Client: A histidine on one of the target's loops lies against both the framework and CDR3 of my nanobody. The target is a bacterial TenpIN family toxin from a type III toxin-antitoxin system, or possibly one domain of it.

Target sequence: MAKIKLHQLTQDFYDEHSHLTEIADKNSNGNLEDKGRGYGVLMIQIKGYQFAIPLRSKMKHKENFPTKVYTQHNKQYRKGLDYTKAIIITDPRFVSHRSFKIPQDEFLKIVNSENRIIQSFEKYVNRYVQAYNTGDENILRRYQFSTLQNYHTELGCVSITNYSEQQTS

Starting nanobody: EVQLLESGGGLVQPGGSLRLSCAASGRTSSINFMAWFRQAPGKERELVSEISVAGNTNYADSVKGRFTISRDNSKNTLYLQMNSLKPEDTAVYYCNARKFGRIGSVDYWGQGTLVTVSS

A model of the two together, with the target as the first chain:
Amino acid sequence: MAKIKLHQLTQDFYDEHSHLTEIADKNSNGNLEDKGRGYGVLMIQIKGYQFAIPLRSKMKHKENFPTKVYTQHNKQYRKGLDYTKAIIITDPRFVSHRSFKIPQDEFLKIVNSENRIIQSFEKYVNRYVQAYNTGDENILRRYQFSTLQNYHTELGCVSITNYSEQQTS
Amino acid sequence: EVQLLESGGGLVQPGGSLRLSCAASGRTSSINFMAWFRQAPGKERELVSEISVAGNTNYADSVKGRFTISRDNSKNTLYLQMNSLKPEDTAVYYCNARKFGRIGSVDYWGQGTLVTVSS
């Protein structure tokens, strides 16, 4: 069995994929600004594709696997695996051989939750595909900041335009 | 388990060529990436070149244009053709294989093969 190991995406990945919708944090000039933010990833296979799920902090949404919940300035934030920023990796030069380190207690939460992470991320992806294929605008609006919008071909999404044309005829 | 065995190292004059091989055995069916690393005395191990199962390649700047990585999937063998060798290429060269599972990853390493480039 593969073991949980966190990785980094390389700067080359971000340089070559900066045009994709919702890929990673950028500074005001569109460049990656902060080391470590959005760079640590967990590799996971869904639908035959290798996804990298980034570790992020200061998440307020619920589409994540939290490794820590904390309060800052009277607001609650999550830290952990951000499902909304998952990306598909096909080229080895985008995944560094260096390990990415996080606090041991947070790492153990991931290690002890392998099946839960697989199931919840797969559910997250499947919900998007189903919503896209049926034209469910309420659900699709919840995915407006999701990187899954970049992967319609890989995910087997059917064009919403084709669906609308069939409905009118 | 995956076992990696390097061969093809040796002593060569500057400007010469060597071809390294890495035979992979065991549970090789889900290897996603293979790579060559090297470690010179007193230095950290560094990536030399890597290749995906789809054939996408990457090279360190110091070897680009001189080294060529290739993979024979039918033989589960990784190659490194090293041309125009320089004394700074002297190192132990290691084969690496990376498997991604349903979740997580594993790296496998060979024991290394010595390349000495000496005038």

Consultant: That is target H97, numbering each chain sequentially rather than by an antibody scheme. Binder CDR3 also pairs its backbone with target K3, M43 and Q45, while CDR1 and CDR2 meet target P92. None of these binders has been made or assayed, so every structure and binding effect here is a prediction. Each variant is compared with the parent, the best design up to that point.

Client: What does I103L in CDR3 do?

Consultant: Predicted affinity falls. The parent's I103 nestles among target I4, L42, I44, E114, I117 and I118, a largely hydrophobic pocket between strand and helix. The leucine variant cannot be placed reliably. Leucine is equally greasy but branches farther from the backbone, so shape probably matters here.

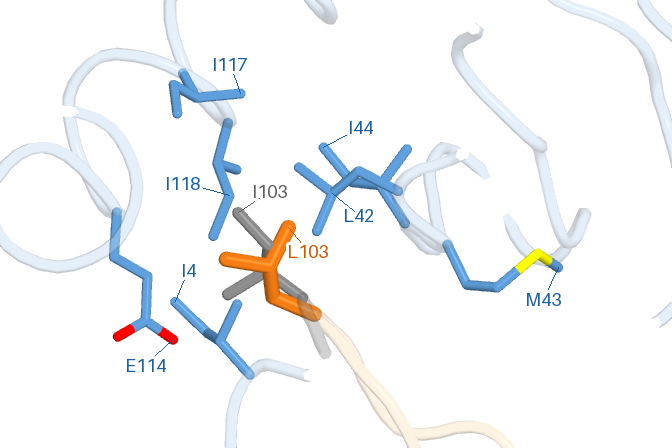
I103L beside target I4, L42, I44, I117 and I118, with the old side chain gray, the new one orange and target residues blue. The close-ups each come from a single predicted structure, whose polar contacts are dashed; some don't hold up in repeat predictions, and the text doesn't count them.

Client: And I51D+G104A+D107L?

Consultant: The predicted effect is strongly negative, with no dependable binding mode. In the parent, binder I51 grazes target P92, G104 pairs backbones with target M43, and D107 forms a salt bridge with target K5. Leucine cannot make that bridge, and aspartate may disturb the nanobody's core, but the swaps can't be judged separately.

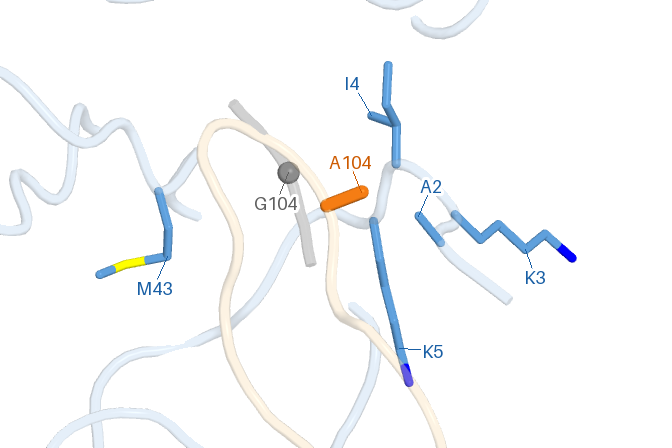
G104A with target A2, K3, I4, K5 and M43.

Client: How about G101S+R102A+D107E, all in CDR3?

Consultant: They are predicted to impair binding, and the pose is uncertain. Binder G101 only skims the target, but R102 lies against target I118 and forms a salt bridge with E122, which alanine cannot do. E107 keeps the charge facing target K5 but changes its reach. Any of these could contribute.

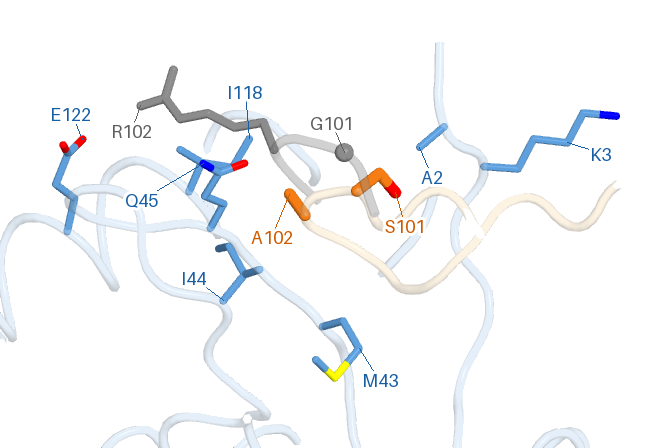
R102A and G101S near target Q45, I118 and E122, with the variant laid onto the parent's pose.

Client: What about I103V?

Consultant: Predicted affinity drops, and no trustworthy pose emerges. Valine keeps isoleucine's branching but is a carbon shorter, so it may underfill the pocket around target L42, I44 and I117. The starting design stays the parent.

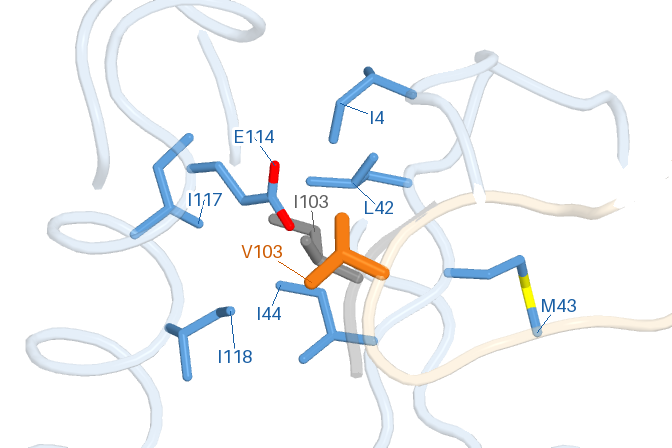
I103V among target I4, L42, I44, I117 and I118.

Client: And R102F?

Consultant: Predicted affinity falls sharply, again without a settled pose. The parent's arginine offers a flexible stem to target I118 and a positive tip to E122, while its backbone bonds to Q45. A rigid, uncharged ring cannot serve the glutamate and may fit poorly too.

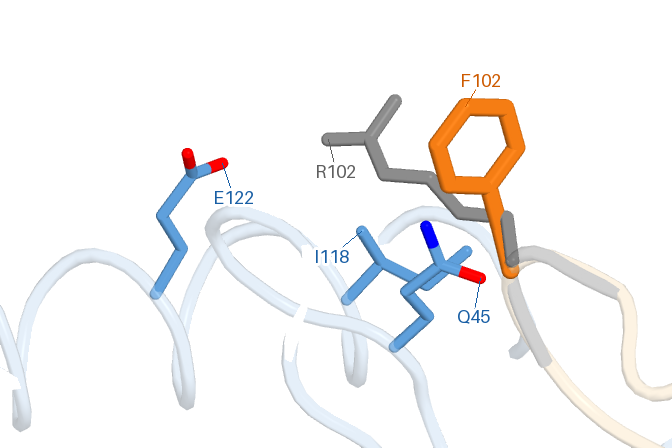
R102F with target Q45, I118 and E122.

Client: What happens with N56S+R98M+G101V?

Consultant: This is predicted to improve binding, and it becomes the parent. Binder R98 bonded to the backbone of target S96 but held a positive charge near target K5. M98 gives up that bond and rests against target H7 and H97, plausibly relieving repulsion. In CDR2, position 56 trades a bond to target T90's backbone for contact with R93, while V101 just brushes target Q45. Binder V53 gains contact with target P92, and F100 with H7 and the Q45 backbone. No swap earns the credit alone.

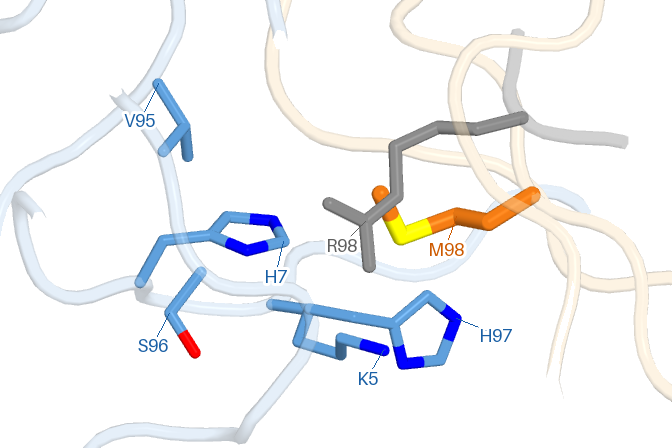
R98M with target K5, H7, S96 and H97.

Client: From there, N58Q+I103V+S105G?

Consultant: The predicted effect is negative. V103 stays in the pocket but no longer reaches target I117, consistent with valine being too short. G105 retains the backbone pairing with target K3, and Q58 in CDR2 adds only glancing contact with target T10 and R93. Binder F100 also loses its backbone bond to Q45.

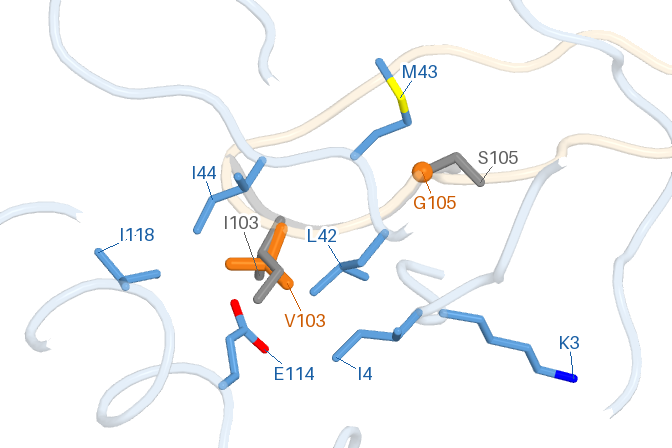
I103V and S105G with target K3, I4, L42, I44 and I118.

Client: And S29F+F33G+K99E?

Consultant: Predicted affinity rises greatly, making this the new parent. F33 in CDR1 lay against target P92, V95 and H97, whereas glycine hardly meets H97. Yet binder M34 gains a backbone bond to H97, A35 settles against it, and E50 meets target S96, although the recent gains at V53 and F100 disappear. Removing the ring may let the target loop sit closer. Positions 29 and 99 make no lasting target contact before or after, though E99 might suit a lysine-bearing site electrostatically. Each swap's share is unknown.

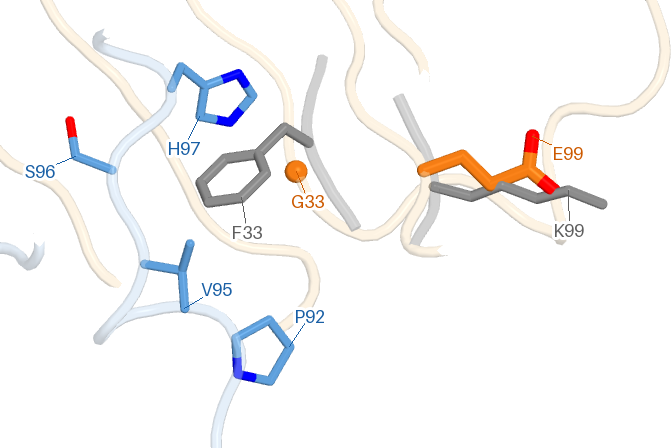
F33G and K99E with target P92, V95, S96 and H97.

Client: What does N32V+M98T+F100L give?

Consultant: A fall in predicted affinity. V32 in CDR1 makes firmer contact with target P92, but T98 scarcely reaches target H7 and H97, which methionine covered. L100 keeps target M43 and Q50 while losing the ring's contact with P92 and V95. Both CDR3 side chains shrink, which probably leaves gaps.

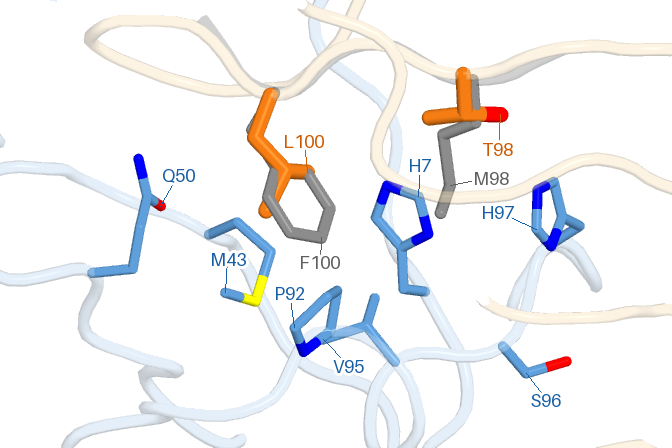
F100L and M98T with target H7, M43, Q50, P92, V95 and H97.

Client: How does V53L+N96S+D107H fare?

Consultant: It is predicted to impair binding. H107 still touches and hydrogen-bonds to target K5, but the salt bridge is gone, a plausible cost. L53 loses valine's faint contact with target P92, and binder position 96 only skims target H97 either way.

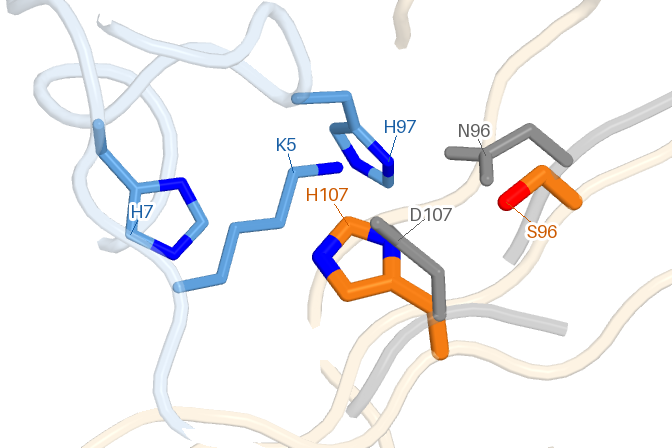
D107H and N96S with target K5, H7 and H97.

Client: And M34D in CDR1?

Consultant: Predicted affinity goes down. The backbone bond to target H97 survives, while binder F100 loses contact with target P92. These contacts explain little. This side chain usually points into a nanobody's core, where a charge could unsettle the loops.

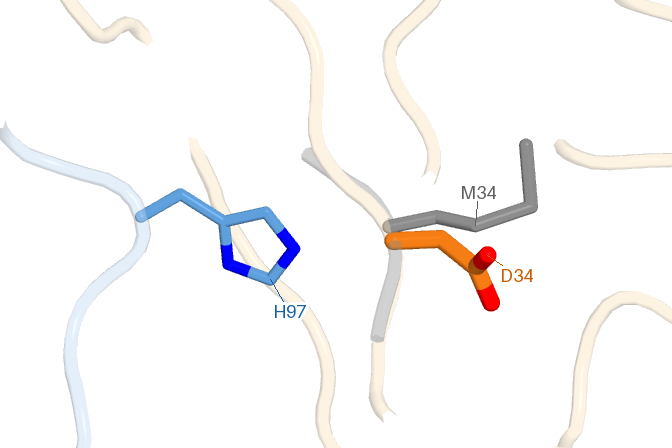
M34D beside target H97.

Client: What about A35N+R102W+S105Y?

Consultant: The predicted effect is large and negative. W102 keeps the backbone pairing with target Q45 but loses I118. Y105 exchanges serine's hydrogen bond to target H7 for a backbone bond to K3 and broad contact with K3, K5, H7 and H97. N35 still touches H97, but binder M34 and E50 lose contacts there, and S56 leaves target R93. New contacts from binder F100, V101 and D107 evidently don't compensate. The added bulk may displace the H97 loop.

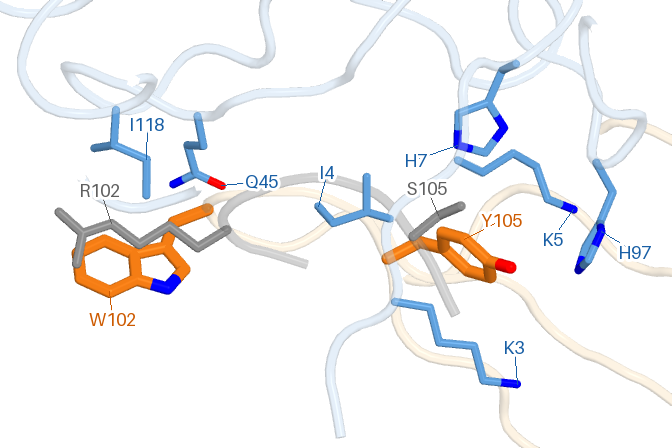
S105Y and R102W with target K3, K5, H7, Q45, H97 and I118.

Client: And V101A?

Consultant: The predicted effect is positive, so this becomes the parent. V101 made a backbone bond to target Q45, while A101 only lightly meets target A2, Q45 and Q50. Binder M34's bond to target H97 also goes, as does D107's close packing with K5, though their salt bridge remains. The contacts don't explain the gain; perhaps alanine suits the CDR3 turn better.

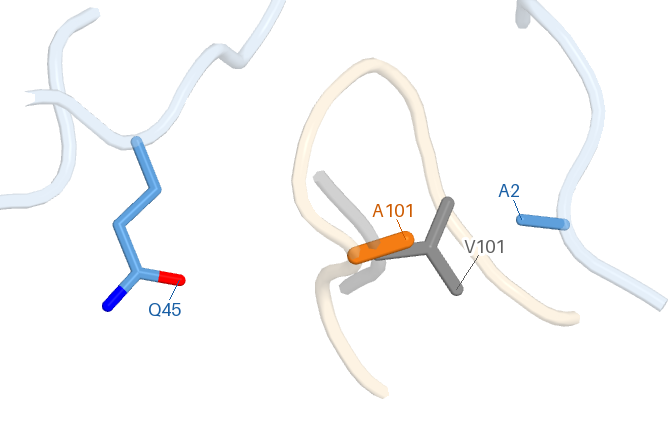
V101A with target A2 and Q45.

Client: What does F100S do?

Consultant: It is predicted to weaken binding. The phenylalanine spans target M43, Q50, P92 and V95, joining the strands to the H97 loop. Serine manages just a light touch on Q50, presumably leaving this mostly nonpolar patch uncovered.

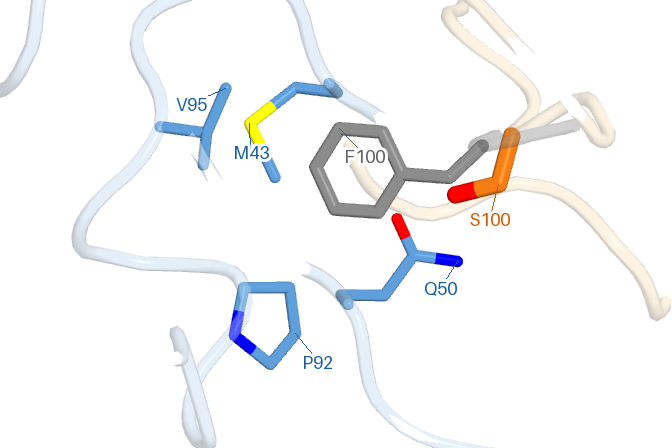
F100S with target M43, Q50, P92 and V95.

Client: And F100I+G104L+S105A?

Consultant: Predicted affinity falls. I100 touches target H7, M43 and V95 but misses Q50 and P92. L104 leans on target A2, K3 and I4, and glycine's backbone pairing with M43 is lost. A105 keeps its backbone bond to K3 and, like binder M98, gains contact with K5, but it cannot hydrogen-bond to H7. Binder R102 and I103 lose target I118 and I117 respectively, suggesting that CDR3 shifts out of its seat.

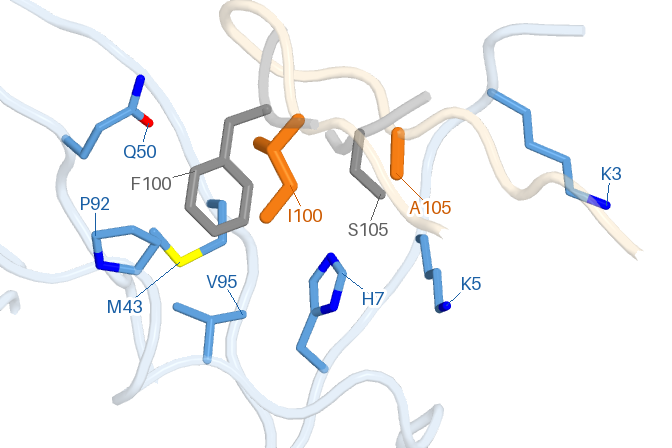
F100I and S105A with target K3, K5, H7, M43, Q50, P92 and V95.

Client: What about E50D in CDR2?

Consultant: Predicted affinity falls steeply. Binder E50 lies along target S96 and H97, hydrogen-bonding to S96 and to the H97 backbone. D50 still touches H97 but makes neither bond. The charge is unchanged, so the shorter reach is the likely cause.

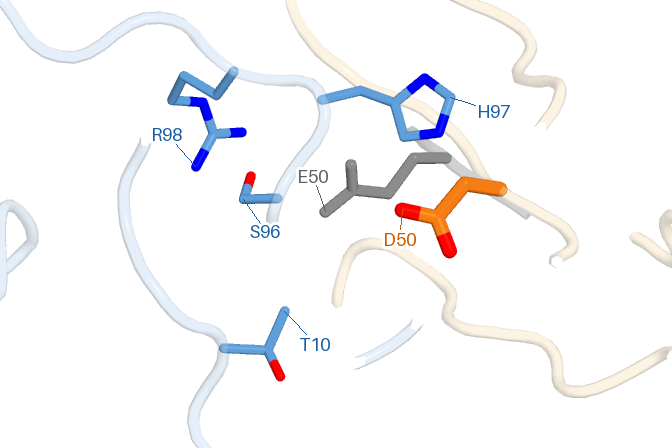
E50D with target T10, S96, H97 and R98.

Client: Which design comes out best overall?

Consultant: The one carrying S29F+F33G+N56S+R98M+K99E+G101A relative to the start. Its predicted binding is far better, and its interface is modelled with confidence.

Final sequence: EVQLLESGGGLVQPGGSLRLSCAASGRTFSINGMAWFRQAPGKERELVSEISVAGSTNYADSVKGRFTISRDNSKNTLYLQMNSLKPEDTAVYYCNAMEFARIGSVDYWGQGTLVTVSS

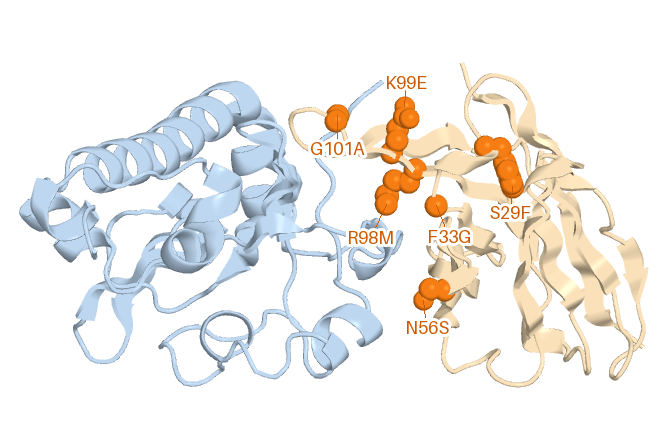
The final complex, with the target pale blue, the binder pale orange and side chains that differ from the start as orange spheres.

Client: So what does this target want from a binder?

Consultant: The predictions favor a CDR3 whose backbone pairs with target K3, M43 and Q45, with closely fitted side chains. That means an aromatic ring at binder 100 over target M43, P92 and V95, alanine over valine at 101, arginine at 102 toward I118 and E122, and isoleucine at 103 in the hydrophobic pocket. Glycine at 104, serine at 105 for target H7 and aspartate at 107 for K5 also look worth keeping, though they change only in combinations.

Around target H97, the predictions favor the full reach of binder E50 and, on evidence from combined swaps, a long uncharged side chain at 98 and room at 33. They argue against shortening 50, 100 or 103, rebranching 103, putting a ring at 102 or placing an acid at 34.